The binder covers an exposed β-strand edge on dTDP-4-dehydrorhamnose 3,5-epimerase, along with the largely hydrophobic sheet face beside it and the surrounding loops. It is a 93-residue minibinder that pairs one strand with that edge and lays its second helix across the sheet. All structures and effects described here are predictions from a model, and none has been checked by experiment.

Target sequence: MIDGVVLKVLTVHADDRGLLMEVIRDDEPVFKSVKQTTFTIALPGVIKAFHWHKRQWDVWFFSSGMAQVVLYDLREGSPTSGRTEVFYMGERRPAVLAIPPGVAHGYRVLGSAPATLLYHTTEHYDPADPDEERIAFDDPRIGFDWRTKNG

Starting binder sequence: LSEKNKALFAKLRELMKEARALNKKVRETDNDPKVQKAYFAKLADVMAVVEKIVMGSEALKAQFEKDFGGGDPDDGVKFEFLLPNDVDSDGRH

Computed backbone of the complex, before any changes:
């Protein structure tokens, strides 16, 4: 696993409150440092990649649909520097993913249903210094082929 | 919109107001555990209504994006709506 990434696979619950309460009970400090929350509705075929942050952690929970999630470790001092990891998350595999600063992240919506993402961050948005860096989804340094299974 | 769909949107507006108030309180109390618990419970209520809307017709989804898409970053709770060829999809469609 990329160093500092936390993946918590959740048990299936009757409602989303149970899944969110499981996040609250986790001892990992990043799960308790919420500053901002975004609900993202991503339609089938969406690829949103790649972003990374200098200071901010991201915490992701896909409540419906399914997504292929891709991480790449940009940190040159990391023991996992240059490593790519792929996760599959959503209603069929509920999980919470915490992504540290310096780890590039993106996802592709799978199948024919929209994916709903609860995306929360550990920093409040600062319009004078937004902590959001972007790398093209097909950037050759990362070298990820989002279409390998679809041709 | 049907009366049921109008009620869903009215419910969502109320829940978002409450969630934003709780988000502000989480920030003001430096993530007090009781406040954070109330905030996450409210987020779950928001999510349940959003899922009902998203599972609806294309006209309902389009109205949802119109009414709730975007938002002030200082609100602390917002919506984002992504299409396959959307420029906001990290500039890569």
């Amino acid at each position: 696993m990329i160093d500092g990434v936390v993946l918590k696979v959740l048990t299936v619950h009757a409602d989303d409150r149970g899944l969110l309460m499981e996040v609250i009970r986790d001892d990992e400090p990043v799960f308790k440092s919420v500053k901002q929350t975004t609900f993202t509705i991503a339609l089938p075929g969406v690829i949103k990649a790649f972003h990374w942050h200098k200071r901010q952690w991201d915490v992701w929970f896909f409540s419906s649909g399914m997504a292929q999630v891709v991480l790449y470790d940009l940190r040159e001092g990391s023991p996992t520097s240059g490593r790519t990891e792929v996760f599959y998350m959503g209603e069929r595999r509920p999980a919470v993913l915490a992504i540290p600063p310096g780890v590039a992240h993106g996802y592709r919506v799978l199948g024919s249903a929209p994916a709903t993402l609860l995306y929360h961050t550990t920093e409040h948005y600062d319009p004078a210094d937004p902590d959001e860096e972007r790398i093209a989804f097909d950037d050759p340094r990362i070298g990820f082929d989002w279409r390998t299974k679809n041709g | 919109l049907s009366e049921k769909n109008k009620a869903l949107f009215a419910k969502l507006r109320e829940l978002m107001k409450e969630a934003r108030a709780l988000n502000k309180k989480v920030r003001e109390t430096d993530n007090d555990p009781k406040v954070q618990k109330a905030y996450f419970a409210k987020l779950a209520d928001v999510m349940a209504v959003v899922e009902k809307i998203v599972m609806g017709s294309e006209a309902l989804k389009a109205q949802f994006e119109k009414d709730f898409g975007g938002g002030d970053p200082d609100d602390g709770v917002k919506f984002e709506f992504l299409l396959p060829n959307d420029v906001d999809s990290d500039g890569r469609h």

Each step alters the baseline, meaning the best design so far, and is judged against it.

Step 1 makes two changes in the loop before the binder's strand, D74N and G76L. D74 rests against target H124, and G76 shares a backbone hydrogen bond with target T37. The predicted consequence for complex formation is a large loss. No reliable bound arrangement emerges. Leucine may be unable to make the turn that glycine allows, though the lost charge at position 74 could also matter.

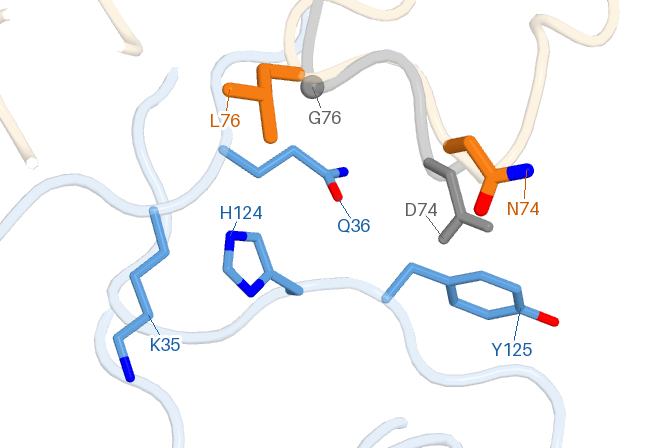
G76L and D74N near target K35, Q36, H124 and Y125, with old side chains gray, new ones orange and target residues blue. Throughout, dashed lines are the polar contacts of just the one model drawn; only those that persist from model to model count as bonds in the text.

Step 2 is F81S, at a strand position whose ring lies against target I41. Carrying this change, the binder is expected to attach far less firmly. Its placement becomes uncertain, probably because a small, polar serine cannot cover the isoleucine as phenylalanine does.

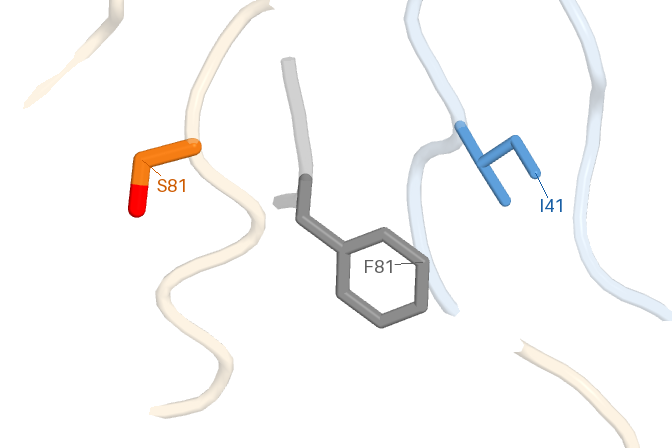
F81S beside target I41.

Step 3 combines F40D and E80S. F40, on the second helix, sits against target I24, V34 and H120. E80 pairs its backbone with target F39 and I41, hydrogen-bonds to target T40 and forms a salt bridge with target K48. Modeling suggests that the pair greatly loosens binding, and it yields no dependable complex. Placing a charge in a mostly nonpolar patch and removing a salt bridge are both plausible causes, and they cannot be separated here.

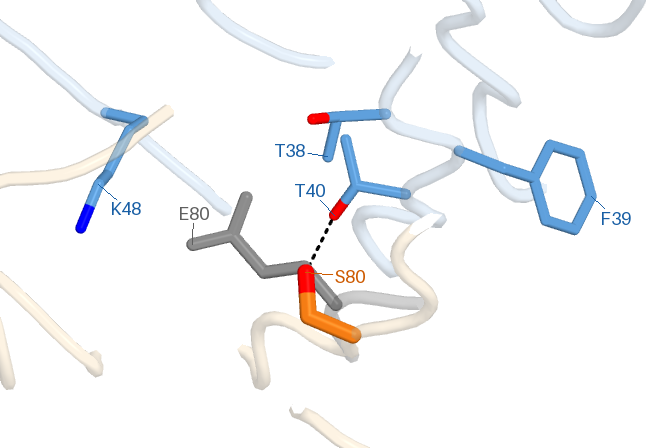
E80S with target T38, F39, T40 and K48.

Step 4, L43F, enlarges a second-helix residue that contacts target T37 and F39. Adding it should make binding much weaker. The binder can no longer be placed with confidence. Since phenylalanine is also hydrophobic, the likely problem is shape, with too little room between helix and sheet for a rigid ring.

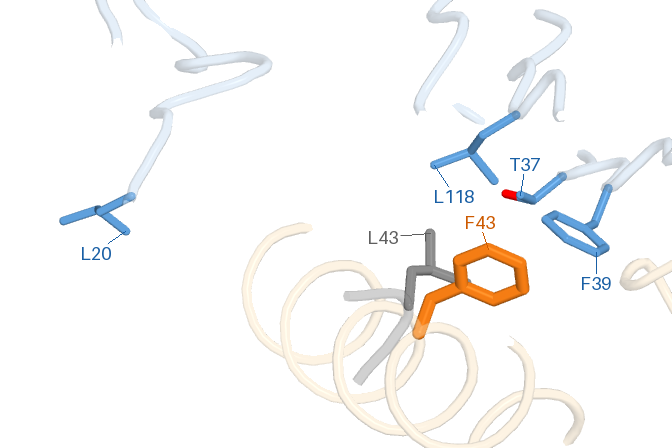
L43F among target L20, T37, F39 and L118.

Step 5 is Y39S, replacing a second-helix tyrosine that hydrogen-bonds to target T37. When it is introduced into the baseline, predicted binding is greatly weakened, and the geometry of the complex is left in doubt. Serine retains a hydroxyl but is presumably too short to carry it to the same partner.

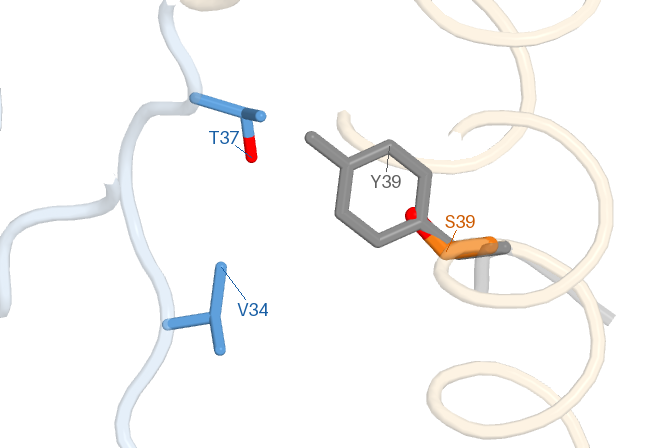
Y39S laid onto the baseline's pose, with target V34 and T37.

Step 6 reverses a charge on the binder's strand with K78D. The lysine leans on target T38, while its backbone pairs with target T37 and F39. For complex formation, the computed result is a large loss. Aspartate keeps the backbone bonds but gives up the T38 contact. Elsewhere, binder H93 meets target K48, but binder N23 and D90 lose their hydrogen bonds and binder A44 leaves target R17. Backbone pairing alone seems insufficient, and lysine's long aliphatic stem, its charge or its better fit to a strand may each contribute.

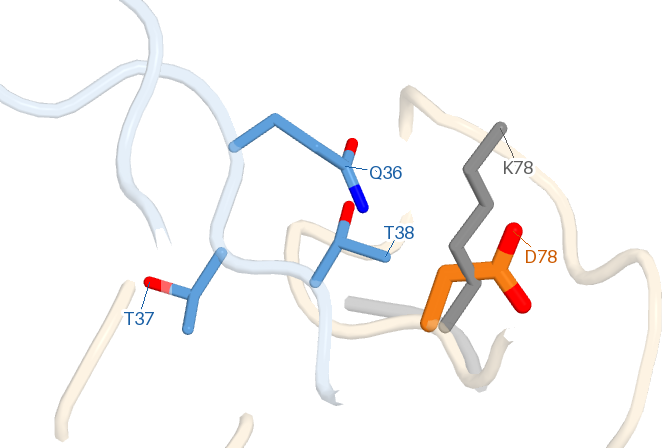
K78D alongside target Q36, T37 and T38.

Step 7 pairs R27E with F79N. R27, on the first helix, touches target H124, and F79, on the strand, lies against target F39. With both changes, the binder is predicted to hold far less firmly, and it has no well-defined position. Losing the aromatic contact is a reasonable explanation, but the charge reversal may share the blame.

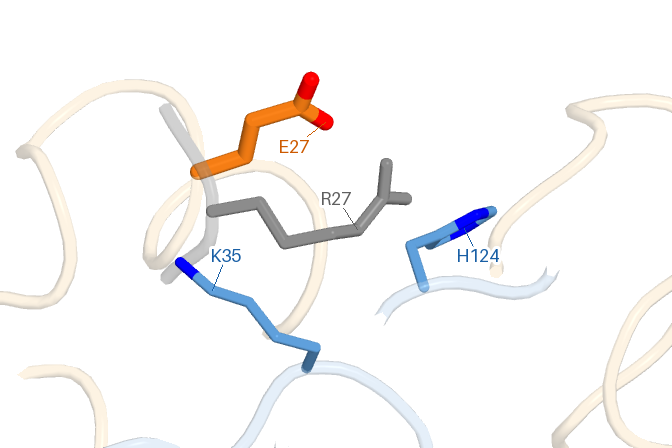
R27E laid onto the baseline's pose, with target K35 and H124.

Step 8 is M47L, on the second helix, where methionine reaches target F61, S63 and L118. The modeled complex suggests that this tightens binding. Leucine keeps target S63 and exchanges the other partners for target D16 and F39, while binder F40 picks up target V23. A compact, less flexible side chain may settle more readily against the target's F39 ring. M47L is carried forward into the baseline.

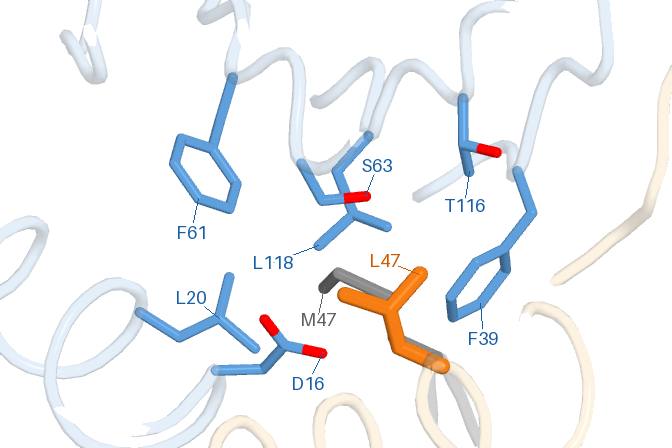
M47L surrounded by target D16, F39, F61, S63 and L118.

Step 9 shortens two neighboring helix residues with L43V and L47V. L43 touches target T37 and F39, and L47 touches target D16, F39 and S63. Together these changes should make binding much weaker. No trustworthy pose remains. Valine has less reach than leucine and is less favorable in a helix, so the loss may reflect poorer packing or a less stable helix, at either position or both.

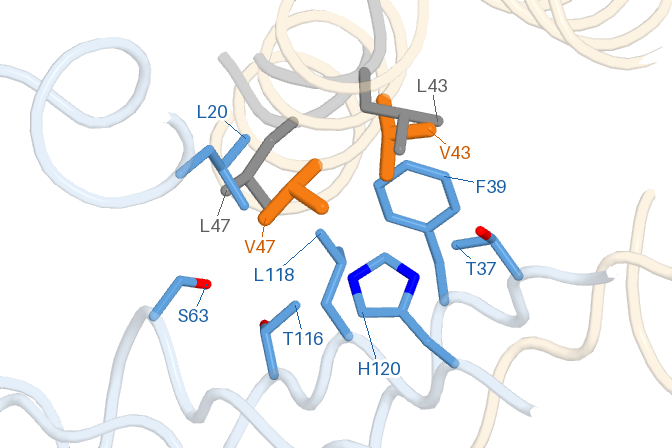
L47V and L43V laid onto the baseline's pose, with target T37, F39, S63 and L118.

Step 10 is V77P, at the start of the binder's strand, where valine meets target F39. Once it enters the baseline, computed binding is sharply weakened, with no clear way for the binder to sit. Proline restricts the backbone and lacks an amide hydrogen, so it probably distorts the stretch where binder G76 and K78 pair with the target.

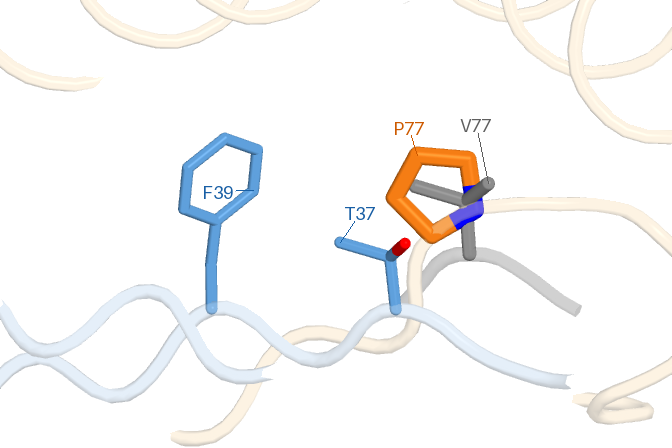
V77P next to target T37 and F39.

Step 11 brings together N23H and E51Y. N23 hydrogen-bonds to the backbone of target K35. E51 hydrogen-bonds to target S63 but lies near the like charge of target D16. The predicted effect on complex formation is a large loss, and the pose is too uncertain to read contacts from. Any relief of repulsion is apparently outweighed, perhaps by tyrosine's bulk, although neither change is tested alone.

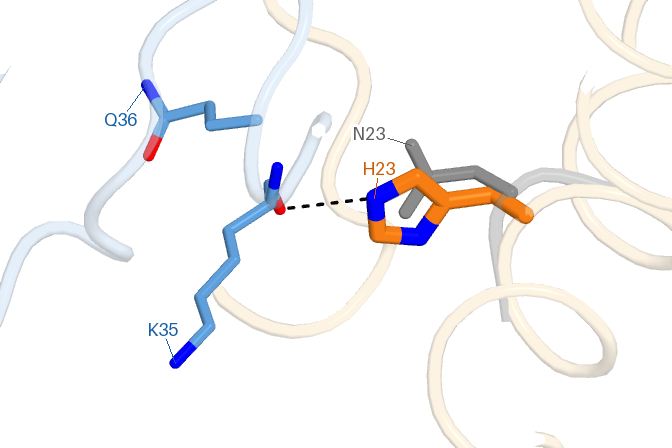
N23H near target K35 and Q36.

Step 12, L47F, puts a ring in place of the leucine that contacts target D16, F39 and S63. Carrying it, the binder is expected to attach less firmly. Phenylalanine keeps those partners and adds target T116, and binder F81 and P84 gain contacts with target L43 and V46, respectively. However, binder K78 leaves target T38, and binder D88 loses a salt bridge to target R134. The ring may fit only at the cost of adjustments elsewhere, so touching more of the target locally need not help.

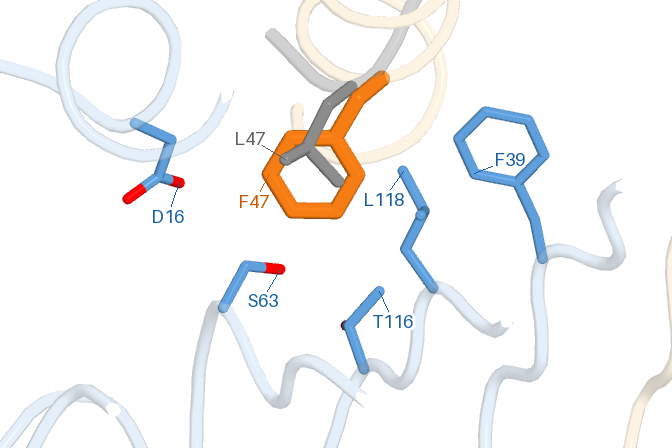
L47F among target D16, F39, S63, T116 and L118.

Step 13 changes two loop residues, G76Y and D90N. G76 makes its backbone bond to target T37, while D90, in the binder's tail, only grazes target I135, A136 and F137 in this baseline. The modeled complex points to much looser binding. Tyrosine keeps the backbone bond and reaches target H124, and the asparagine remains marginal. Binder N31, Q36 and E51 gain contacts, while binder K37, F40 and A44 lose some. These exchanges do not explain so large a drop. Backbone strain from replacing glycine would fit both this step and step 1, but neither isolates it.

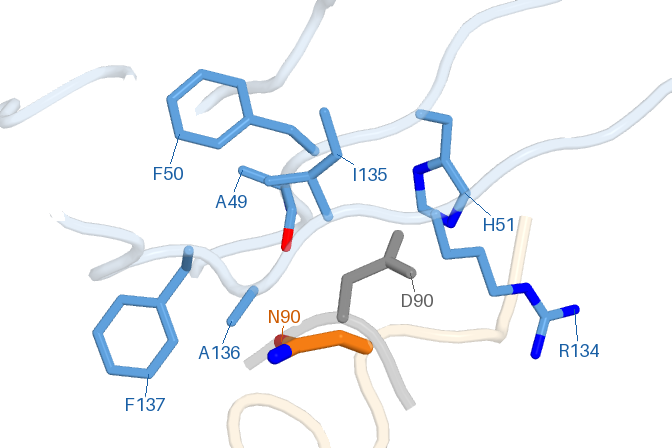
D90N with target A49, H51, R134, A136 and F137.

Step 14 is P73Y, in the loop before the strand, where proline rests on target Y125. With this change in place, predicted binding is greatly weakened. Tyrosine contacts target Q36 instead, and the whole binder shifts. Binder Y39 trades its hydrogen bond to target T37 for contact with target L118, and binder D30 approaches the like charge of target D26. Proline probably holds the loop in a shape that keeps the rest of the interface aligned.

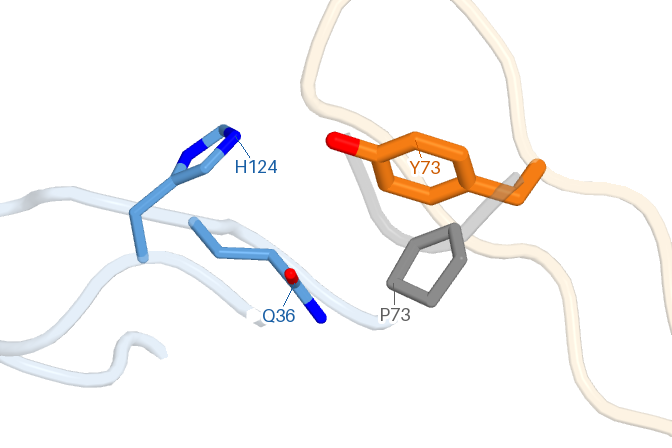
P73Y with target Q36 and H124, the old binder laid onto the new pose.

Step 15 combines Q36L, on the second helix, with K61F, on the third. Binder Q36 lies against target K32, and K61 has no steady partner on the target. Adding the pair should make binding tighter. Leucine now contacts target F31 and V34, and phenylalanine covers target I41 and L43. Binder N31 and D74 gain hydrogen bonds to target V34 and H124, while a few contacts lapse, including the bond from binder E51 to target S63. Both changes plausibly bury more nonpolar surface, though their shares are unknown. Both join M47L in the baseline.

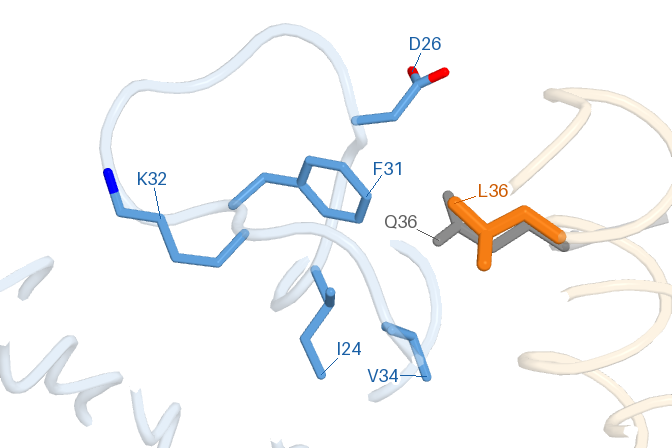
Q36L among target I24, D26, F31, K32 and V34.

Step 16 pairs N23H with V50A. N23 bonds to the backbone of target K35, and V50, on the second helix, touches target I41. The computed consequence for complex formation is a loss. Histidine preserves the hydrogen bond, but alanine makes no lasting contact. Binder D74 also loses its bond to target H124, while binder L43 and E51 gain contacts. Reduced cover over target I41 is the likelier cause, although a cost from histidine cannot be excluded.

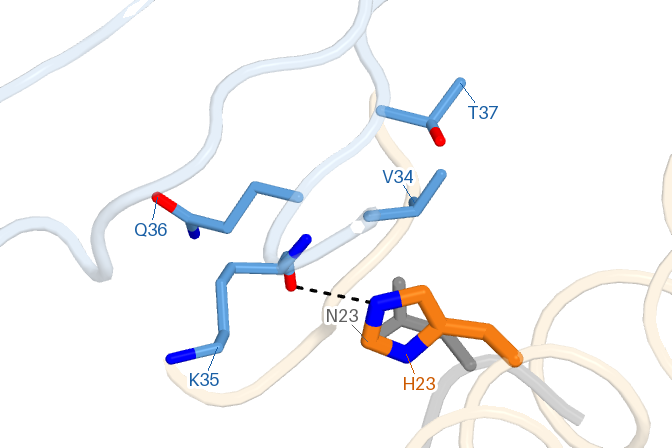
N23H beside target V34, K35, Q36 and T37.

The best design overall is the one from step 15, which carries Q36L, M47L and K61F. It is predicted to bind far better than the start, and its interface is modeled with confidence.

Final binder sequence: LSEKNKALFAKLRELMKEARALNKKVRETDNDPKVLKAYFAKLADVLAVVEKIVMGSEALFAQFEKDFGGGDPDDGVKFEFLLPNDVDSDGRH

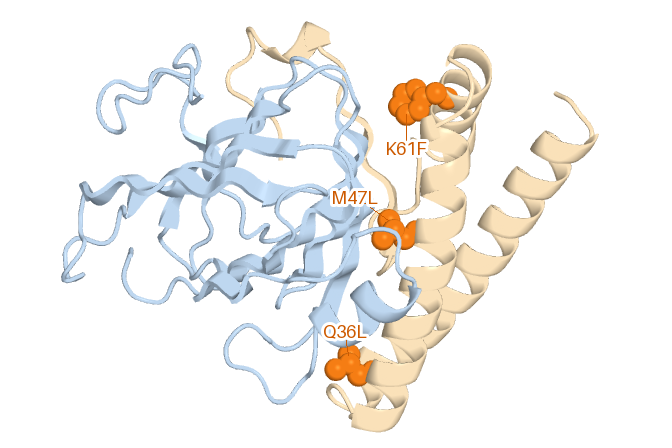
The whole final complex, with the target pale blue, the binder pale orange and the side chains that differ from the start as orange spheres.

Against this target, the predictions favor a binder that extends the sheet and covers the hydrophobic face next to it. Binder G76, K78, E80 and L82 pair their backbones with target T37 through L43. Their side chains appear to matter too: lysine is preferred to aspartate at 78, and glutamate at 80 complements target T40 and K48. Leading into the strand, the favored loop keeps proline at 73 and, on less direct evidence, glycine at 76.

Target F39 and I41 are the center of the nonpolar interface. Binder L43, V46, L47, V77 and F79 surround the first, and binder V50, V54, F61, F64, F79 and F81 surround the second. Leucine is the best of the side chains tried at binder positions 43 and 47, and position 81 favors a large hydrophobic one. Toward the rim, binder L36 and F40 cover target V34, and binder Y39 supplies a long-reaching hydrogen bond to target T37.

The predictions argue against rings at binder positions 43 and 47, proline at 77 and a short side chain at 39. They also discourage small or polar replacements within the hydrophobic layer, although much of that evidence comes from paired changes.